Swapping side chains on a nanobody against FliJ

The target was the flagellar FliJ protein from Roseobacteraceae: MMKRETLEQTVQVTEALYLREHEAIKEVLQQEAEIRAQLARLDAQVAQAAAQPQQTHSVRMVGADILWRGWESKTRRQLHMHLAQAHARKLSAMEKLRTAFGRKDAMEKLQKRERTKRLQRQQARRQDDLLDGILTKL

The starting nanobody, numbered sequentially along its chain, was: EVQLVESGGGLVQAGESLRLSCAASGSLSGFIIVGWYRQPPGKQREGVAAINMLGSTDYAESVKGRFAISKANAKNTVYLQMNSLRPEDTAVYYCKVGLAPRAYWGQGTQVTVSS

Predicted complex (target, then binder):
């Protein structure tokens, strides 16, 4: 059974840790969204190049830019690798947030129970004191 | 539409260095790939160096270790540092940004390396 000061300090710590994890997940979500936007831009640019395959086919296959196509492929692979890393960080951050919330919720419930018990003891003591006061006057 | 202006070319002797600049009229951070090409006299245009949106660089084998590409997004400028120049590096150098069909080219800057 915790002392009242220790319980109050623990509640404050669990709330602070929860708020920290809550802020951290915002950054992770933003990073993932940026990578998805970059992939979407790449896909759109590639699709536009293929809009007229016969015309584009002649220029692209005869053009001296085979190295540039290799660079596009390398960039796509790097973006997918970064997206997988961002997704893994998101899953980890969500687990940390859920754990921090569970601890915060549990400590808040414990604090509420201890407060209720203290008030009930005070009310019982006041009734006894009042009754004793009445009996002493007779 | 993005406009590209190359500068920094000229005549140099073998073994010397030059730095090419490519100033863009708009933000370079929106382009997936930015790079340099060159066209030697009487030859087809060839890739020299590229830098992607993630900062990853790639180079033609003939220039590895001698050339370095970099990008200054705040200045909308791409640089090509060319060290240990050889007569074979003589060419018109072009800046390129973007992906086909929306790739934009500069007008080019002449680099001449004498022996």
């Amino acid at each position: 059974m915790m002392k009242r000061e220790t319980l109050e300090q623990t509640v404050q710590v669990t709330e602070a840790l929860y708020l920290r994890e809550h802020e951290a997940i915002k950054e992770v979500l933003q990073q993932e969204a940026e990578i998805r936007a970059q992939l979407a831009r790449l896909d759109a640019q590639v699709a536009q190049a293929a809009a007229q395959p016969q015309q584009t086919h002649s220029v692209r296959m005869v053009g001296a830019d085979i190295l540039w196509r290799g660079w596009e492929s390398k960039t796509r692979r790097q973006l997918h690798m970064h997206l997988a890393q961002a997704h893994a960080r998101k899953l980890s951050a969500m687990e940390k947030l859920r754990t921090a919330f569970g601890r915060k919720d549990a400590m808040e419930k414990l604090q509420k129970r201890e407060r209720t018990k203290r008030l009930q003891r005070q009310q019982a003591r006041r009734q006894d004191d009042l009754l004793d006061g009445i009996l002493t006057k007779l | 539409e993005v406009q590209l202006v190359e500068s920094g070319g000229g005549l140099v002797q073998a073994g010397e260095s030059l730095r090419l600049s490519c100033a863009a009229s708009g933000s370079l951070s929106g382009f997936i790939i930015v790079g340099w090409y060159r066209q030697p006299p009487g030859k087809q245009r060839e890739g020299v160096a590229a830098i992607n949106m993630l900062g990853s660089t790639d180079y033609a084998e003939s220039v590895k270790g001698r050339f370095a590409i970099s990008k200054a997004n705040a200045k909308n400028t791409v640089y090509l540092q060319m060290n240990s120049l050889r007569p074979e590096d003589t060419a018109v150098y072009y800046c390129k940004v973007g992906l086909a069909p929306r790739a934009y080219w500069g007008q080019g800057t002449q680099v001449t390396v004498s022996s």

Every structure and every effect on binding here was a computational prediction, and none was measured.

1. A50→L/N52→P likely disfavored complex formation. In the binder's CDR2, A50 had rested against target W71, while N52 hydrogen-bonded to target T75 and Q78. The mutant could not be placed reliably. Proline cannot make those side-chain bonds, and leucine may have crowded the tryptophan, but either swap could have been responsible.

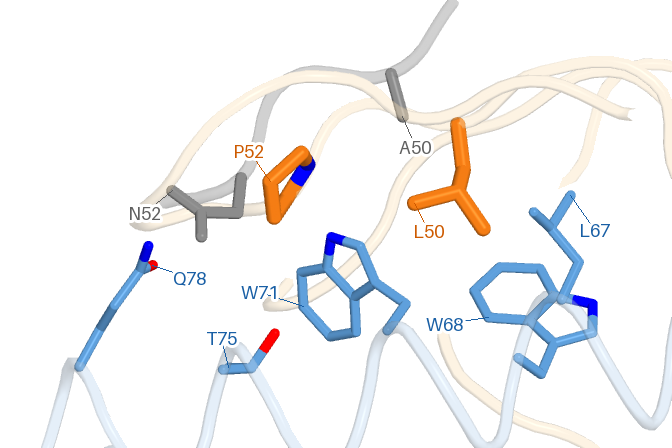
A50→L/N52→P near target W71, T75 and Q78, with old side chains gray, new ones orange and target residues blue, as in all close-ups. The close-ups each come from a single predicted structure, whose polar contacts are dashed; some don't hold up in repeat predictions, and the text doesn't count them.

2. With P101→K in CDR3, predicted binding held steady, so the starting design stayed. The proline had leaned on target Q48. The lysine's contacts remained uncertain, but the tie suggested that the ring was dispensable.

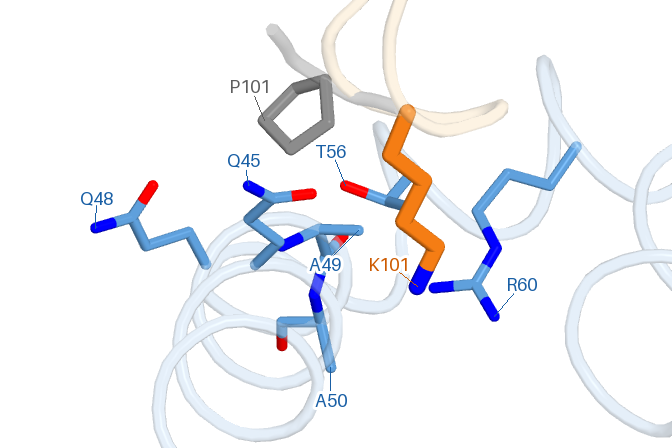
P101→K laid onto the earlier design's pose, near target Q45, Q48 and A49.

3. The next mutant, R102→K, was classed as neutral for predicted affinity and was not kept. This CDR3 arginine had only grazed target Q48. No dependable pose emerged, though retaining the charge at such a marginal position would be expected to change little.

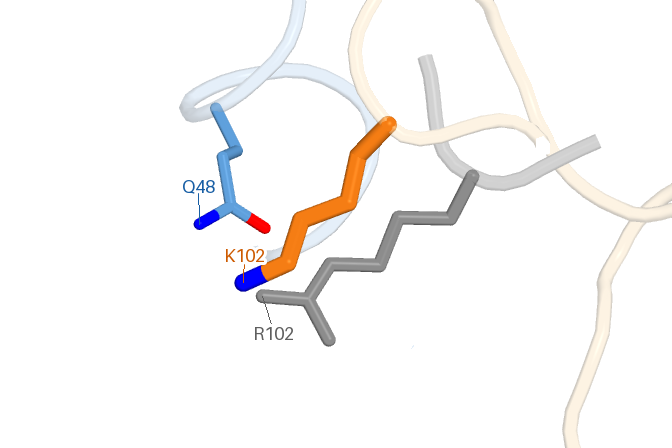
R102→K beside target Q48.

4. A100→G/P101→R was predicted to preserve affinity, and was also set aside. Binder A100 had brushed target Q45 and A49, and P101 had met Q48. Where this presumably more flexible loop settled was unclear, but a second basic residue at 101 brought no evident benefit.

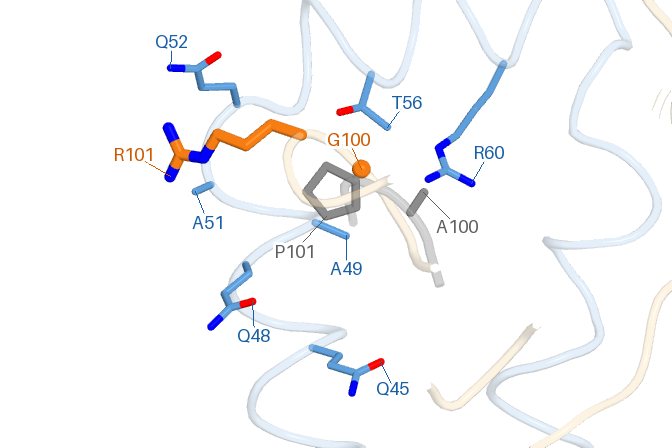
A100→G/P101→R near target Q45, Q48 and A49.

5. Against the starting design, M53→I/A100→S raised predicted affinity, giving a new best design so far. In CDR2, isoleucine kept methionine's contact with target Q38. The serine sat more closely against target A49 than alanine had, and binder I32 now reached Q38 too. A snugger fit may have helped, though neither swap was tested alone.

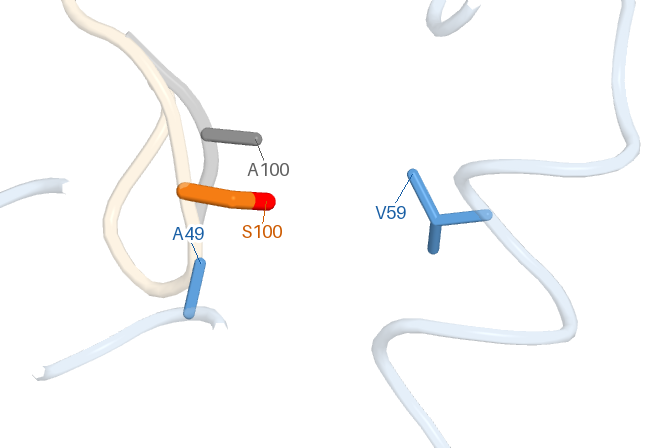
A100→S with target A49 and V59.

6. Modelled binding after G35→R/G98→D was worse than that of the best design so far. Both binder glycines, in CDR1 and CDR3, had lightly touched target W68, and the mutant had no trustworthy pose. Larger, charged side chains plausibly lacked room beside that aromatic ring.

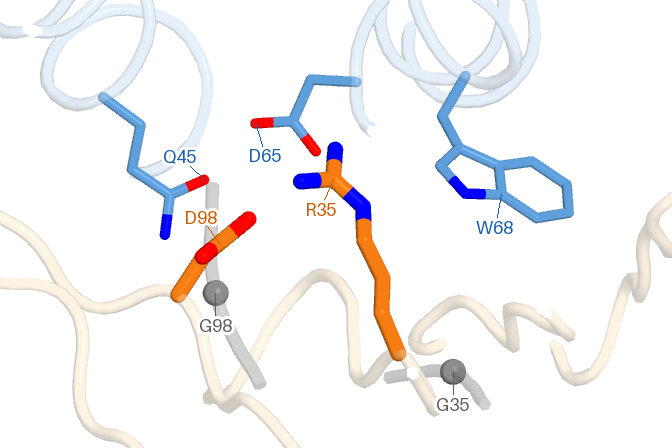
G35→R/G98→D near target Q45, D65 and W68.

7. G30→R/I53→V likely favored complex formation, and both swaps were carried forward. In CDR1, G30's backbone hydrogen bond to target R41 gave way to a glancing contact, hardly an obvious gain between like charges. The smaller valine still met target Q38, and binder I33 gained contact with target T75. That added packing may have mattered, but the credit could not be divided.

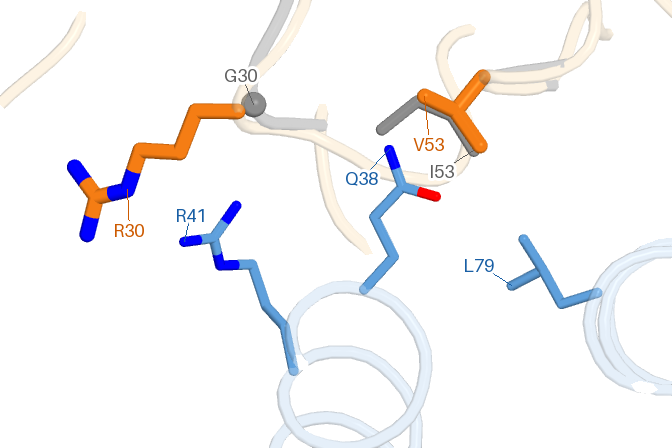
G30→R/I53→V with target Q38, R41 and L79.

8. With D58→S/S100→D, binding held steady in the prediction, and neither swap was kept. Serine at CDR2 position 58 preserved the contact with target W71 but gave up the salt bridge to K74. Aspartate at 100 lost serine's by then faint contact with target A49. Apparently the salt bridge was not essential.

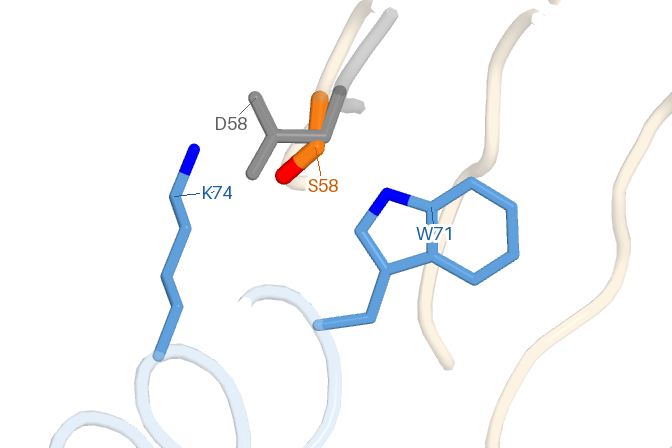
D58→S beside target W71 and K74.

9. The mutant N52→T/D58→M was classed as strongly reducing predicted affinity. Binder N52 had bonded to target T75 and Q78, and D58 had engaged W71 and K74; the replacements could not be located with confidence. Since D58 had just proved replaceable by serine, suspicion fell on the shorter, branched threonine, although methionine's bulk could have contributed.

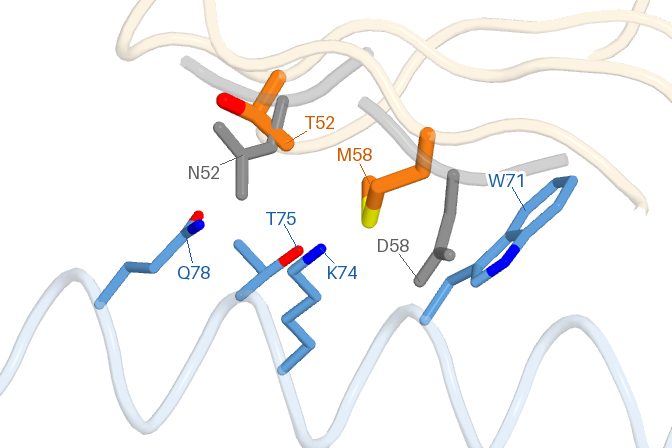
N52→T/D58→M near target W71, K74, T75 and Q78.

10. L99→I, compared with the best design so far, was predicted to preserve affinity, so leucine stayed. This CDR3 side chain moved from target W68 to Q45 and E72, apparently trading one set of contacts for another of similar worth.

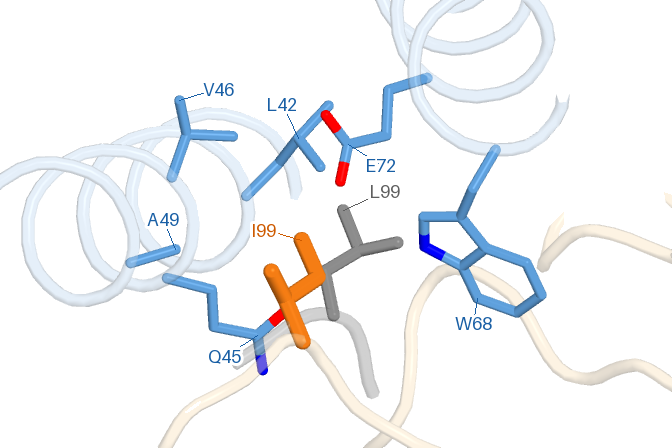
L99→I with target Q45, W68 and E72.

11. With the same baseline, R30→E/D58→L lowered predicted affinity. Although opposite in charge to target R41, the glutamate only skimmed it and Q45. Leucine lay against target L67 and W71 but could not form the K74 salt bridge. Binder N52 gained W71, while binder I33 lost T75 and framework Q44 lost target R60. The new hydrophobic contact seemingly did not repay those losses.

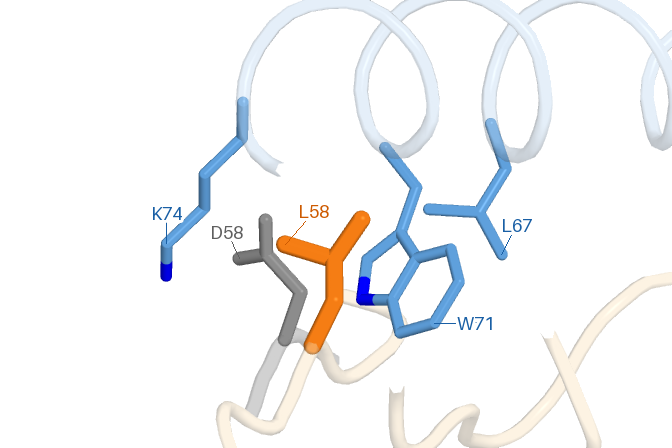
D58→L among target L67, W71 and K74.

12. Predicted binding after R30→N was on par with the best design so far, which kept its arginine. Asparagine replaced a light touch on target R41 with a backbone hydrogen bond, as glycine had once made. Position 30 therefore seemed not to need a positive charge.

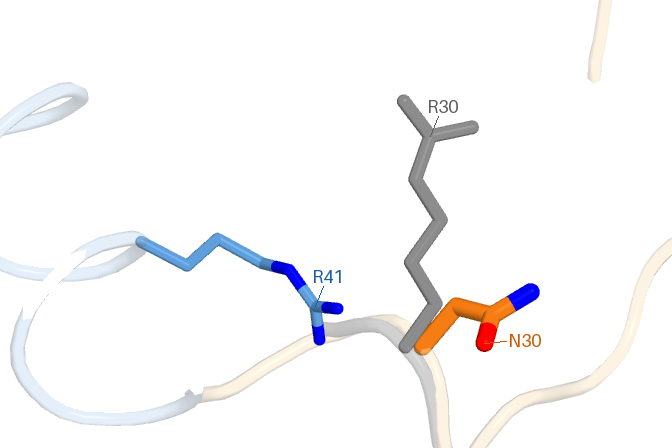
R30→N beside target R41.

13. L54→Q/S56→N likely disfavored complex formation by a wide margin. In CDR2, L54 had nestled against target Q78, L79 and H82, while S56 hydrogen-bonded to Q78. The mutant's placement was unresolved. Two amides may have spoiled a patch suited to a hydrophobic side chain with a small hydroxyl nearby.

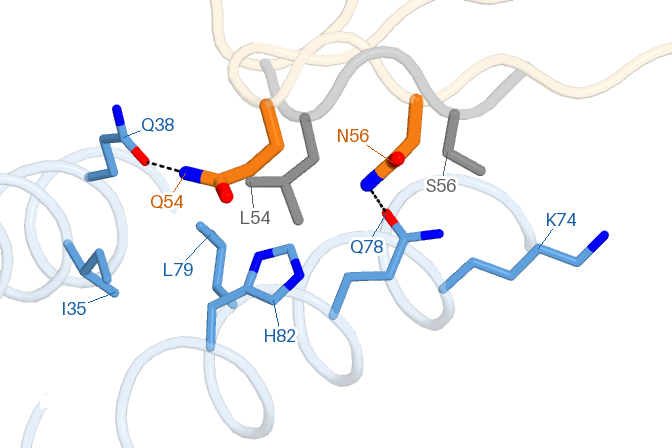
L54→Q/S56→N near target Q78, L79 and H82.

14. With R30→E/N52→H, modelled binding dropped sharply, and no credible pose was found. Binder R30 had contacted target R41 only slightly, whereas N52 bonded to T75 and Q78. Histidine's ring may not have fitted the amide's place. Every mutant replacing N52 had fared worse, though each carried a second swap.

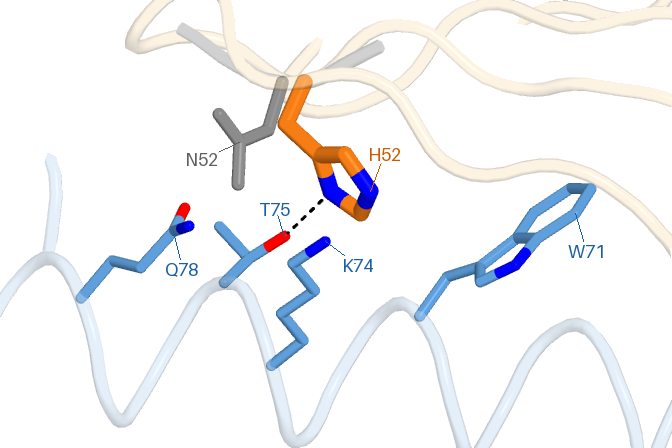
N52→H near target W71, T75 and Q78.

15. The mutant V53→P was classed as reducing predicted affinity. Proline still met target Q38, but the nanobody shifted: its I33 lost target T75, its Q44 lost R60, and its D58 lost the bridge to K74. Proline's constrained backbone probably reshaped CDR2 in a way that methionine, isoleucine and valine had not.

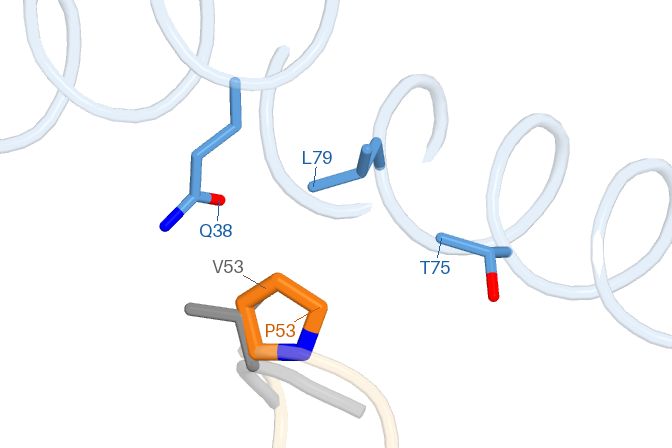
V53→P with target Q38, T75 and L79.

16. L54→Q alone was predicted to reduce affinity. Glutamine kept target L79 and hydrogen-bonded to Q38 and H82, but lost leucine's packing against Q78 and H82. Binder I32, N52 and S100 gained contacts, while the I33 contact with target T75 and the D58 salt bridge disappeared. New hydrogen bonds apparently could not replace the hydrophobic fit. The drop was smaller than in mutant 13, suggesting that S56→N had added harm there.

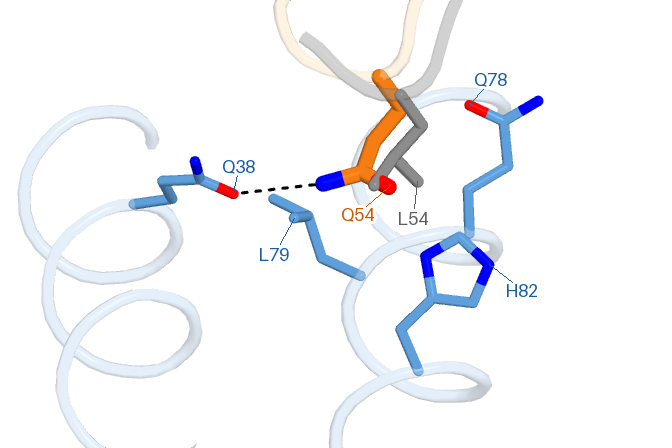
L54→Q with target Q38, Q78, L79 and H82.

17. Against the best design so far, V34→A greatly raised predicted affinity and was kept. This CDR1 valine had made no stable target contact, and alanine merely brushed target W68. Elsewhere, binder Y37 and S100 gained hydrogen bonds to the backbones of target A64 and R41, respectively, and binder R45 met target M61. Meanwhile binder T57 lost its backbone bond to target K74, D58 left W71, and L99 left W68. The benefit was probably indirect, with the smaller side chain letting the nanobody settle differently.

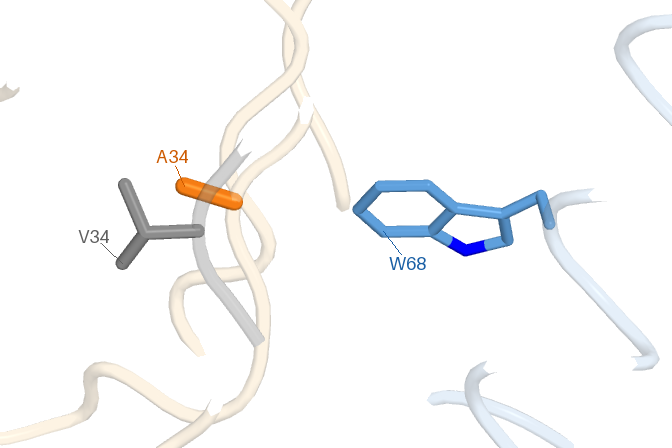
V34→A near target W68.

18. Predicted binding after S100→M/R102→M was far worse than that of the best design so far. Methionine at 100 contacted target V59, abandoning serine's bond to the R41 backbone, while methionine at 102 pressed on Q48, which arginine had grazed. Binder N52 and D58 gained target W71, but Y37 lost it, R30 lost R41, and the K74 salt bridge broke. Position 100 had tolerated earlier swaps, so its newly acquired bond may have mattered, though these two changes were never separated.

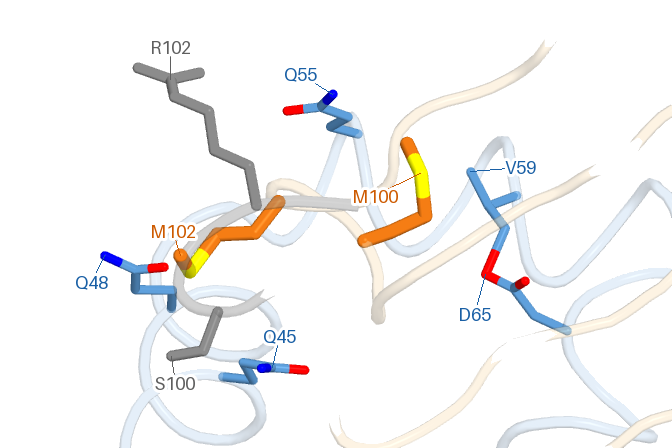
S100→M/R102→M with the old binder laid onto the new pose, near target Q48 and V59.

The overall best was mutant 17, carrying G30→R/V34→A/M53→V/A100→S. Its predicted binding was far better than the start's, with moderate confidence in the interface: EVQLVESGGGLVQAGESLRLSCAASGSLSRFIIAGWYRQPPGKQREGVAAINVLGSTDYAESVKGRFAISKANAKNTVYLQMNSLRPEDTAVYYCKVGLSPRAYWGQGTQVTVSS

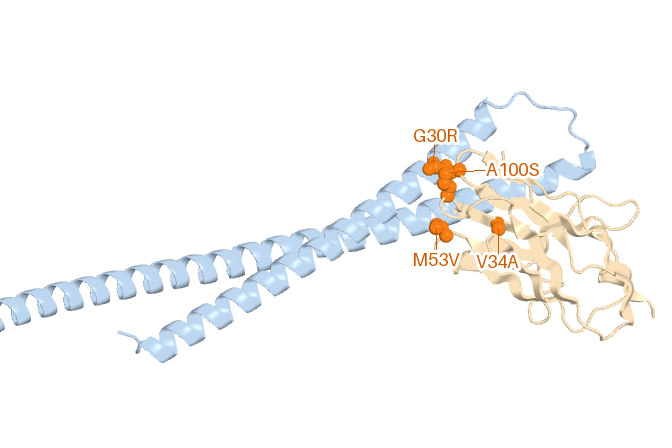
The final complex, with target pale blue, binder pale orange and side chains differing from the start as orange spheres.

So what did this target want? The predictions favored a binder that covered target W68 and W71 with hydrophobic groups, chiefly I33 and Y37, helped by A50 and A103. Framework Q44, R45 and W105 extended that surface to target R60 and M61. In CDR2, they favored leucine at 54 against target Q78, L79 and H82, a compact aliphatic residue at 53 against Q38, and small hydrogen-bonding side chains, N52 and S56, facing the T75 and Q78 patch. Aspartate at 58 paired with target K74, although serine was tolerated.

The clearest single gain came from alanine at binder position 34. In the resulting pose, serine at 100 suited the backbone of target R41, while earlier swaps at 30, 99, 101 and 102 suggested some latitude. The predictions argued against proline at 53 and glutamine at 54 and, on the weaker evidence of paired swaps, against replacing N52, putting large charged residues at 35 and 98, or placing methionines at 100 and 102.